# Designing a minibinder against Moritella thioredoxin

A protein surface built from loops poses a particular chemical problem. Its exposed backbone groups are already hydrogen-bonded to water, so a binder must replace those bonds while fitting around the nearby side chains. Here the surface belongs to thioredoxin from Moritella, and the binder has 77 residues. All structures and binding outcomes below come from computation, and none is a measurement.

Target sequence: MNKDIFNVTDASFAQDVLESDVPVVVEFWAEWCEPCKLTGLNLVEAAGEYAGKIKVAKLDIGDNVSTQNKFDVRGVPTLMLFKKGKVEATSVGAMSKMKIFSFIDSAI

Starting binder: VSDYEYVAFLVTSKSGRPFRLAVRMSEEDESANRVRVYDAETGRELQSRRISLREAERLIESEDALEEAVDEFEALQ

A model of the two together, with the target as the first chain:
């Protein structure tokens, strides 16, 4: 059960990500993005592994152009870890579970 | 099984036509390095070709390289 993965939008991004009391890992993805499928599955495992330490969110760049542009997201999938309202780390491209864990560990 | 990077981009040509490029890159498996070009509006695959590791790196790291690639593809049509 992946209760810790939630969708964010241009309207909710500030409240749900930037103002969060805990670090938030955001996956920028698109419906047309084949490599996003595997990364999304691996994020479910990360949300479970880091429950209580981080939140995991997903943002559809097709529907949320303002946030996409603000953070200059050109390639998908892209993971960004937000900490105290700032981008702490960025990784571009499909990620295995182990790469996601390493990404999170290096930034929190 | 090789370790590779796989990332997709939305890129607009000089004519204003949007494309999607999916780039697969592997340092360990030269045959895995590939770019696919899609029409962004229809999702139709327009091209699939093997590329060198160096070209894969350029495409992933440089917006200018992505734009150049779609402009070159469009010019051949």

At the start, the binder's first strand lies along the target, with backbone hydrogen bonds from binder Y6 to target A94 and from binder A8 to target V76. Binder V7, F9, R20 and E63 add side-chain packing. Each candidate is made from the baseline, the best design so far, and compared with it. Edited positions always belong to the binder.

## R to H at position 20

R20, on the second strand, packs against target W32. If you change it to histidine, predicted binding goes up.

H20 still touches W32, while binder A8 loses its contact with that ring. A compact aromatic side chain may suit tryptophan better than a long, flexible cation does. The edit is carried forward, and in this baseline binder L10 also packs on W32.

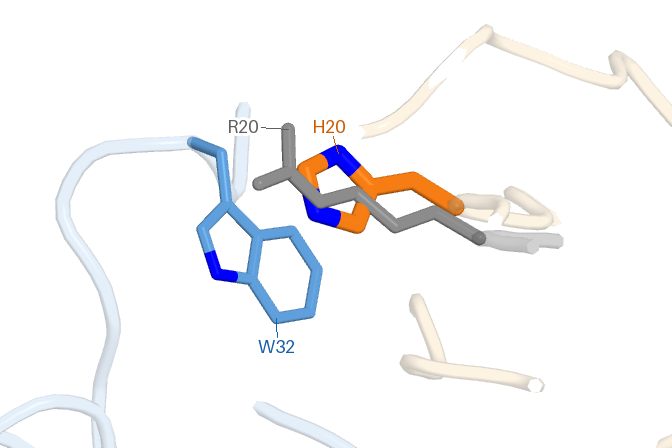
R to H at position 20 beside target W32, with the old side chain gray, the new one orange and target residues blue. These views use one predicted model apiece and draw its polar contacts as dashes; the text follows the consensus of the predictions, so the two can differ.

## H to R at position 20, E to R at 63

H20 touches target W32, and E63, on the second helix, lies against target R74. For this pair of arginines, the computed verdict is unfavorable.

R20 keeps the W32 contact, but binder A8 leaves target P35. R63 forms a salt bridge with target D72 while bringing its positive charge close to R74. Repulsion may contribute, although undoing the histidine edit could itself explain the loss.

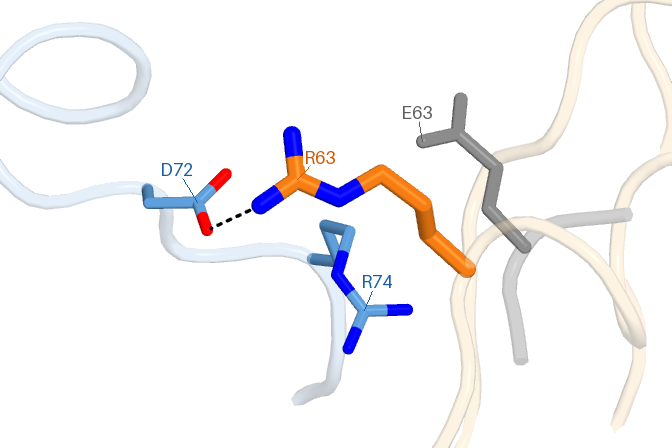
E to R at position 63, with target D72 and R74.

## V to P at position 7, F to N at 9, E to Y at 63

V7 packs on target G75, V76 and G93, F9 on target R74 and G75, and E63 on R74. With these edits installed, the candidate is predicted to be a far inferior binder.

No reliable bound arrangement emerges. Proline lacks a backbone NH and tends to disrupt strands, and asparagine offers little nonpolar surface, but the three effects cannot be separated.

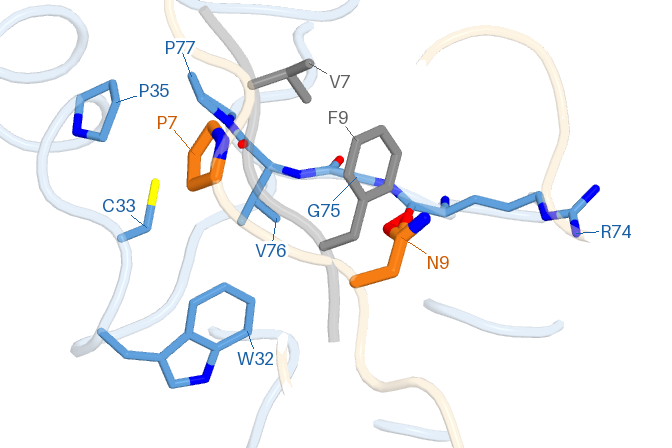
V to P at position 7 and F to N at 9, with target residues including R74, G75 and V76.

## A to S at position 8, L to F at 10

A8 touches target P35 and bonds to the V76 backbone, while L10 rests on target W32. Applied to the baseline, these edits are expected to disfavor binding.

S8 keeps the backbone bond but touches W32 in place of P35. F10 stays on W32, and binder V7 loses target V76. A hydroxyl may be a poor match for this largely nonpolar spot, though the larger ring at 10 could also be responsible.

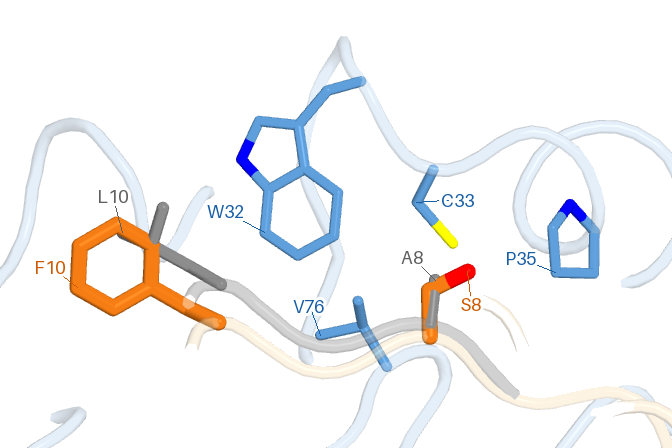
A to S at position 8 and L to F at 10, with target W32, C33, P35 and V76.

## E to D at position 63

E63 packs against target R74. Relative to the baseline, shortening it to aspartate gives a roughly equivalent binder in the prediction.

D63 keeps the packing and adds a salt bridge to R74. An exposed ion pair often gains little, because both partners give up water to form it. The baseline keeps E63.

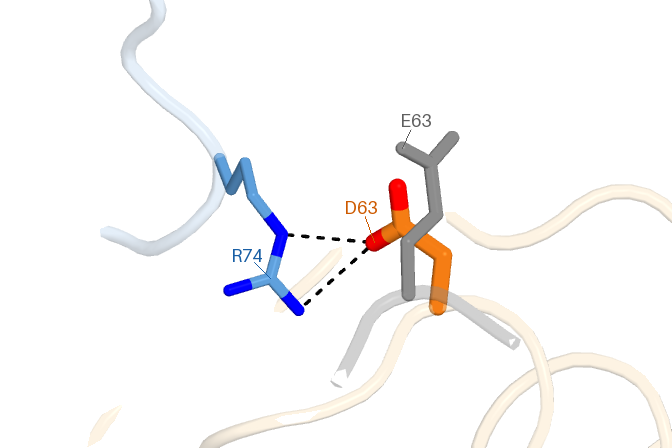
E to D at position 63, with target R74.

## Y to W at position 6, F to E at 9, L to Y at 10

Y6 packs on target P35 and bonds to the A94 backbone. F9 covers target R74 and G75, and L10 touches W32. If you make all three edits, predicted binding drops steeply.

The candidate cannot be placed on the target with confidence. Glutamate might seem a natural partner for R74, but it gives up the broad face of phenylalanine. The two enlarged side chains may also crowd the strand.

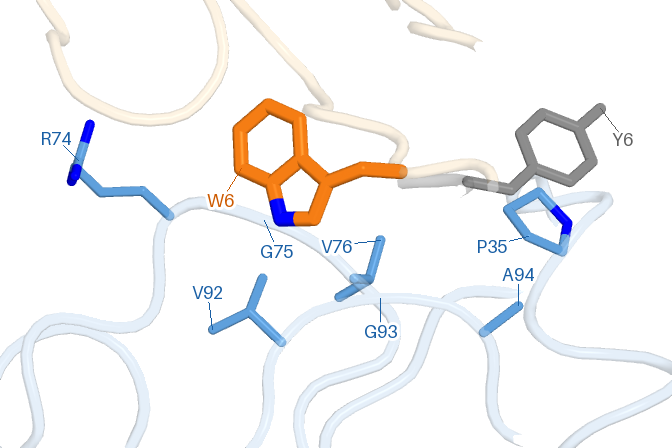
Y to W at position 6, overlaid on the earlier design's pose, with target residues including P35 and A94.

## A to S at position 8, F to I at 9, L to V at 10

These three consecutive residues touch, in order, target P35 and V76, R74 and G75, and W32. The modelled verdict on changing them together is unfavorable.

The binder shifts. S8 loses the V76 bond, V10 has no stable contact, and I9 packs on R74 and bonds to its backbone. Binder E5 takes over P35 and the A94 bond from Y6, which now bonds to the R74 backbone. The strand appears to have slipped into a less suitable register.

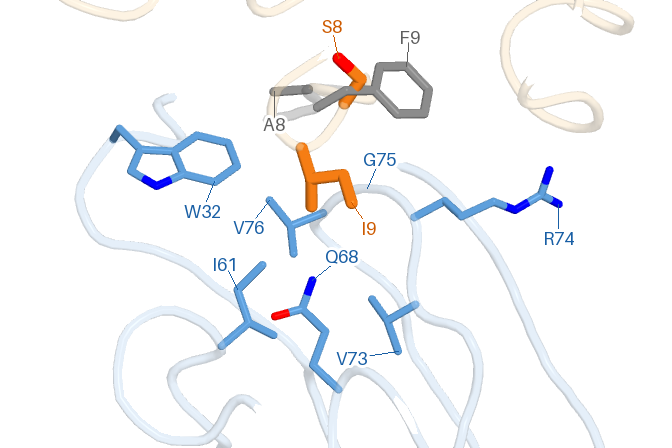
F to I at position 9 and A to S at 8, with target residues including W32, R74, G75 and V76.

## F to T at position 9, L to M at 10, E to S at 63

F9 and E63 both meet target R74, F9 also covers G75, and L10 lies on W32. With these replacements installed, the candidate is expected to prove far inferior.

Its bound position is uncertain. Shrinking both partners of R74, and removing the charge from one, plausibly leaves that part of the site poorly held.

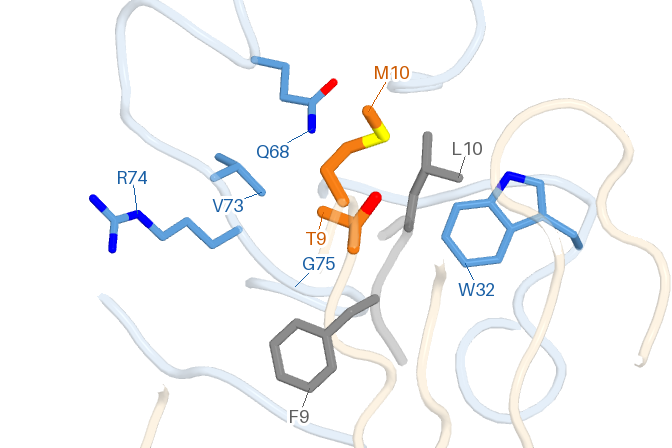
F to T at position 9 and L to M at 10, with target residues including W32, R74 and G75.

## V to T at position 7, F to L at 9

V7 sits on target G75, V76 and G93, and F9 on R74 and G75. Applied to the baseline, this pair strongly disfavors predicted binding.

No dependable complex is obtained. Threonine resembles valine in shape but swaps a methyl for a hydroxyl, and leucine is nonpolar but has no flat ring. At least one of these modest differences seems to matter greatly.

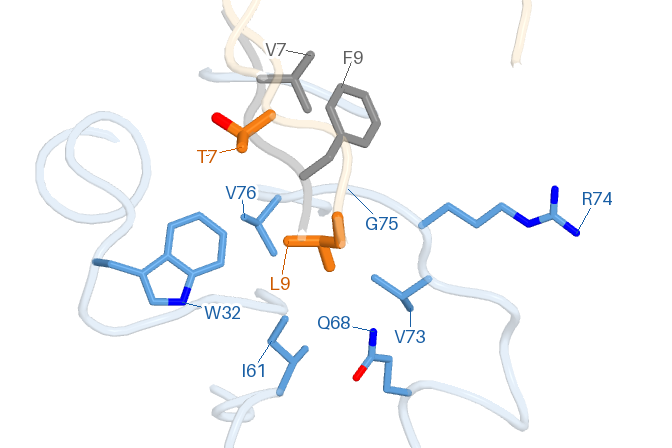
F to L at position 9 and V to T at 7, with target residues including R74, G75 and V76.

## Y to F at position 6, A to V at 8, F to T at 9

Y6 and A8 both touch target P35 and supply the backbone bonds to A94 and V76. F9 packs on R74 and G75. Relative to the baseline, the edits make a much poorer binder by prediction.

There is no trustworthy pose to inspect. Loss of F9 is a recurring suspect, but branching at position 8 could also obstruct the close approach of the two backbones.

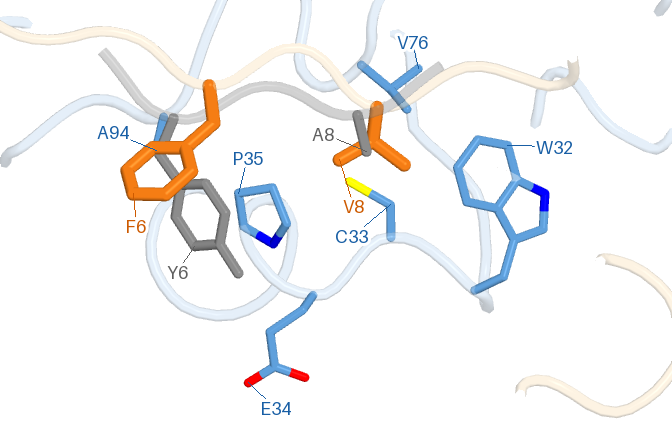
A to V at position 8 and Y to F at 6, overlaid on the earlier design's pose, with target residues including P35, V76 and A94.

## V to Y at position 7, H to R at 20

V7 contacts target G75, V76 and G93, and H20 contacts W32. If you make both edits, computed binding falls sharply.

The binder finds no convincing placement, even with F9 intact. R20 is compatible with the starting pose, so suspicion falls mainly on tyrosine, which may be too large for valine's place.

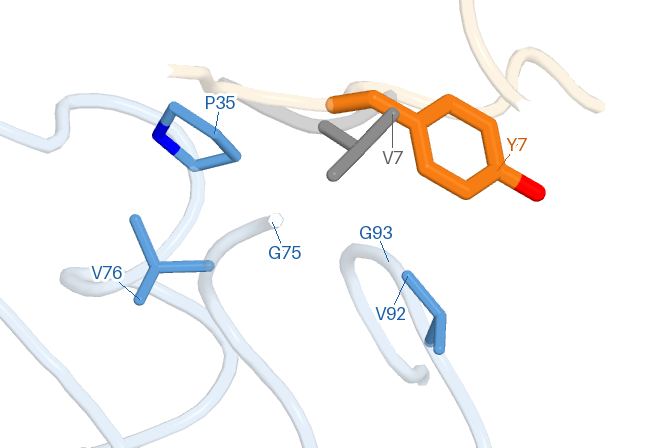
V to Y at position 7, overlaid on the earlier design's pose, with target residues including G75, V76 and G93.

## D to N at position 3, E to D at 63

D3 lies in a loop without a stable target contact, and E63 packs on target R74. For this combination, the predicted verdict is favorable.

D63 forms its salt bridge, and the backbone of binder I60 gains a hydrogen bond to R74. N3 makes no lasting contact. Since D63 alone is neutral, the gain seems to need N3, by itself or in combination, though the contacts do not show why. Both edits are carried forward.

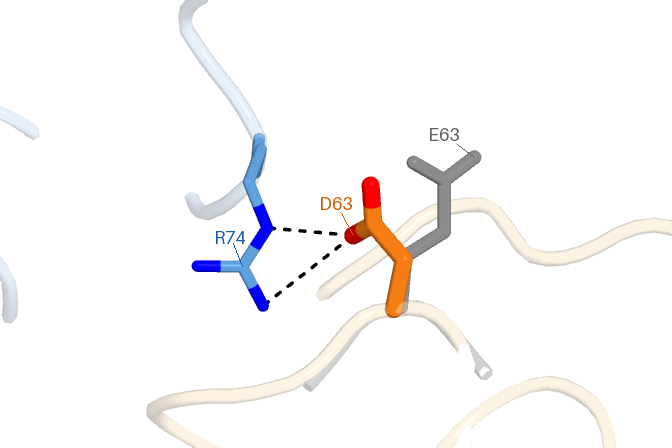
E to D at position 63, with target R74.

## S to H at position 2, L to Q at 10, P to K at 18

Loop residue S2 and second-strand residue P18 have no regular target partner, while L10 packs on target W32. With the three edits installed, the candidate is predicted to be a superior binder.

Q10 keeps the W32 contact, and H2 and K18 form no persistent ones. Binder N3 now hydrogen-bonds to the backbone of target V92, G93 and A94. This extended pairing may explain the gain, but no single edit can be credited. All three join the baseline.

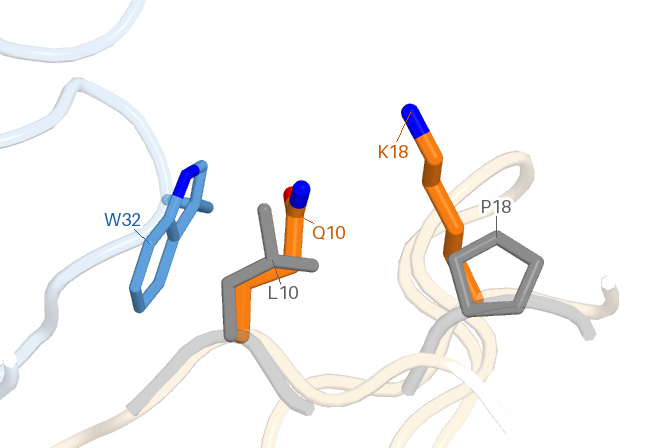
L to Q at position 10 and P to K at 18, with target W32.

## E to I at position 5, R to D at 36

E5, on the first strand, forms a salt bridge with target K99. R36, on the third, has no consistent target contact. Applied to the baseline, these edits favor binding in the model.

The salt bridge and the N3 hydrogen bonds disappear. I5 only grazes target V92 and G93, D36 makes no stable contact, and binder V7 gains packing on V92. Isoleucine favors strands and may steady this one, but the contacts leave the gain largely unexplained. Both edits are kept.

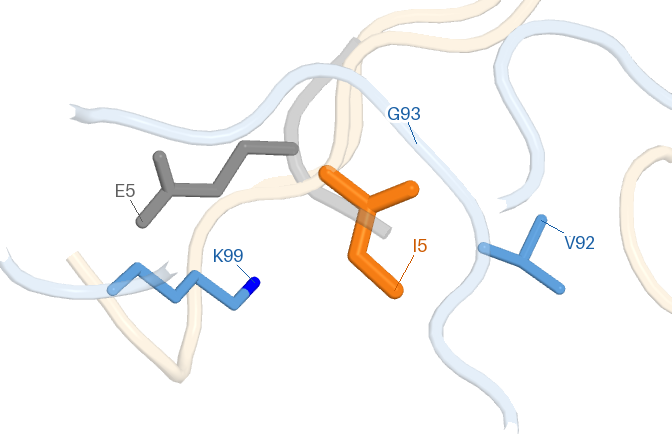
E to I at position 5, with target V92, G93 and K99.

## I to M at position 5, A to Y at 8, F to L at 9

I5 brushes target V92 and G93. A8 packs on W32 and P35 and bonds to V76, and F9 covers R74 and G75. Relative to the baseline, this candidate is computed to be a far poorer binder.

M5 remains marginal. Y8 keeps alanine's contacts and adds target C33, but L9 makes only glancing contact and binder V7 loses V76. Extra bulk at 8 may disturb the neighboring packing, which leucine at 9 seems unable to make good.

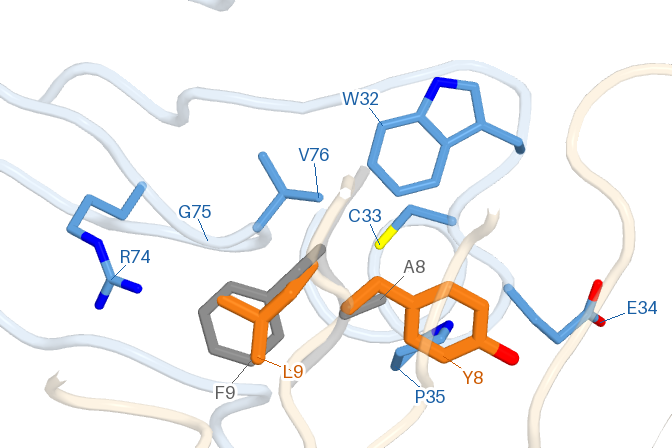
A to Y at position 8 and F to L at 9, with target residues including W32, C33, P35, R74 and G75.

## H to E at position 2, A to M at 8, H to W at 20

H2 has no stable partner. A8 touches target W32, P35 and V76, and H20 touches W32. If you make these edits, expected binding goes down.

E2 just reaches target K99. M8 keeps the V76 bond and packs on C33 and P35, while W20 meets A30 and V76. Binder Y6 and R24 gain a hydrogen bond and a salt bridge, respectively, with target E34. However, positions 8, 10 and 20 all lose W32, which probably outweighs these additions.

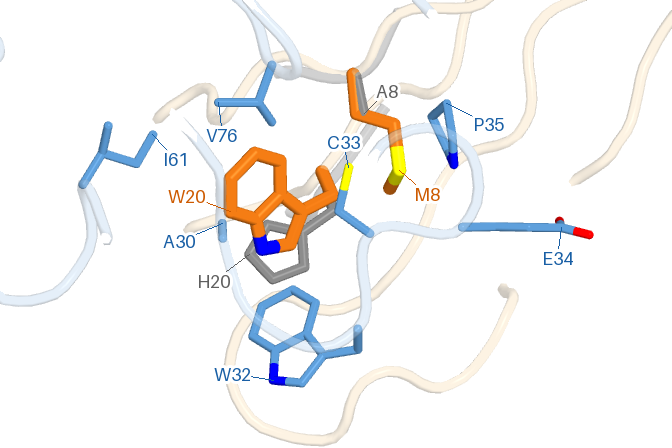
A to M at position 8 and H to W at 20, with target residues including A30, W32, C33 and P35.

## L to F at position 66

L66, on the second helix, lightly touches target R74. For phenylalanine here, the predicted verdict is strongly unfavorable.

F66 touches R74 just as lightly. Binder D63 loses its packing on R74, and the backbone of binder S62 gains a hydrogen bond to it. The ring may disturb how the helix sits, although these small contact changes hardly account for so large a loss.

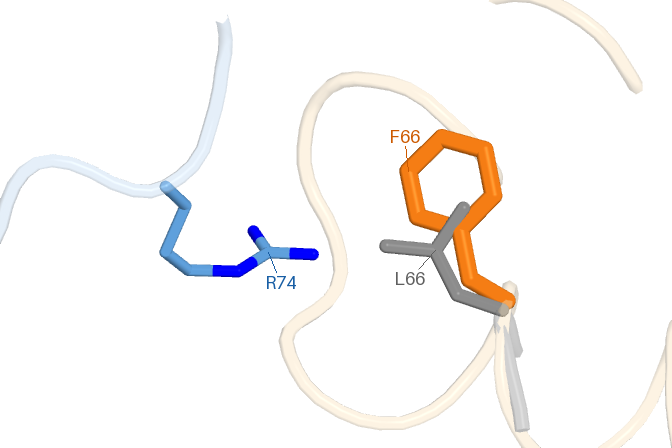
L to F at position 66, with target R74.

## What this target wants from a binder

The best design overall carries H2, N3, I5, Q10, K18, H20, D36 and D63. It is predicted to bind far better than the start, and its modelled interface is confident.

Final binder: VHNYIYVAFQVTSKSGRKFHLAVRMSEEDESANRVDVYDAETGRELQSRRISLREAERLIESDDALEEAVDEFEALQ

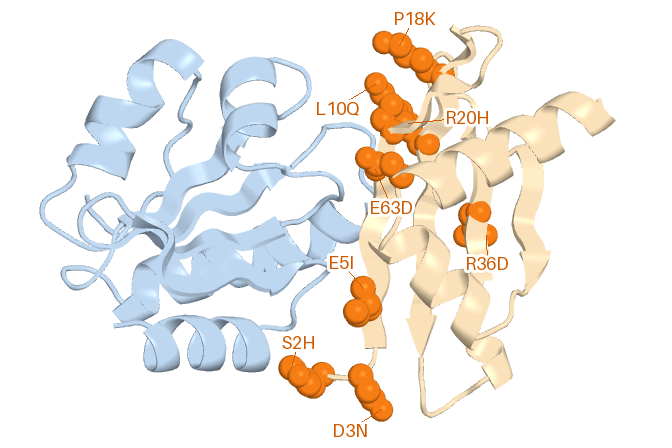
The final complex, with the target pale blue, the binder pale orange and side chains that differ from the start as orange spheres.

The predictions favor a strand held by backbone bonds from binder Y6 to target A94 and from binder A8 to target V76. Along it, they favor tyrosine at 6 against P35 and A94, compact nonpolar valine at 7 against G75, V76, V92 and G93, small alanine at 8 beside W32 and P35, and phenylalanine at 9 over R74 and G75. Every candidate altering these four positions fares worse, though always with other edits present.

Around this core, target W32 is best served by histidine at 20, and glutamine at 10 is compatible with it. Target R74 is held by an acidic side chain at 63 and the backbone of binder I60.

The predictions argue against bulk at 7 or 8, replacing the ring at 9, a positive charge at 63 and phenylalanine at 66. They also give no reason to chase salt bridges for their own sake, especially at the cost of packing on W32.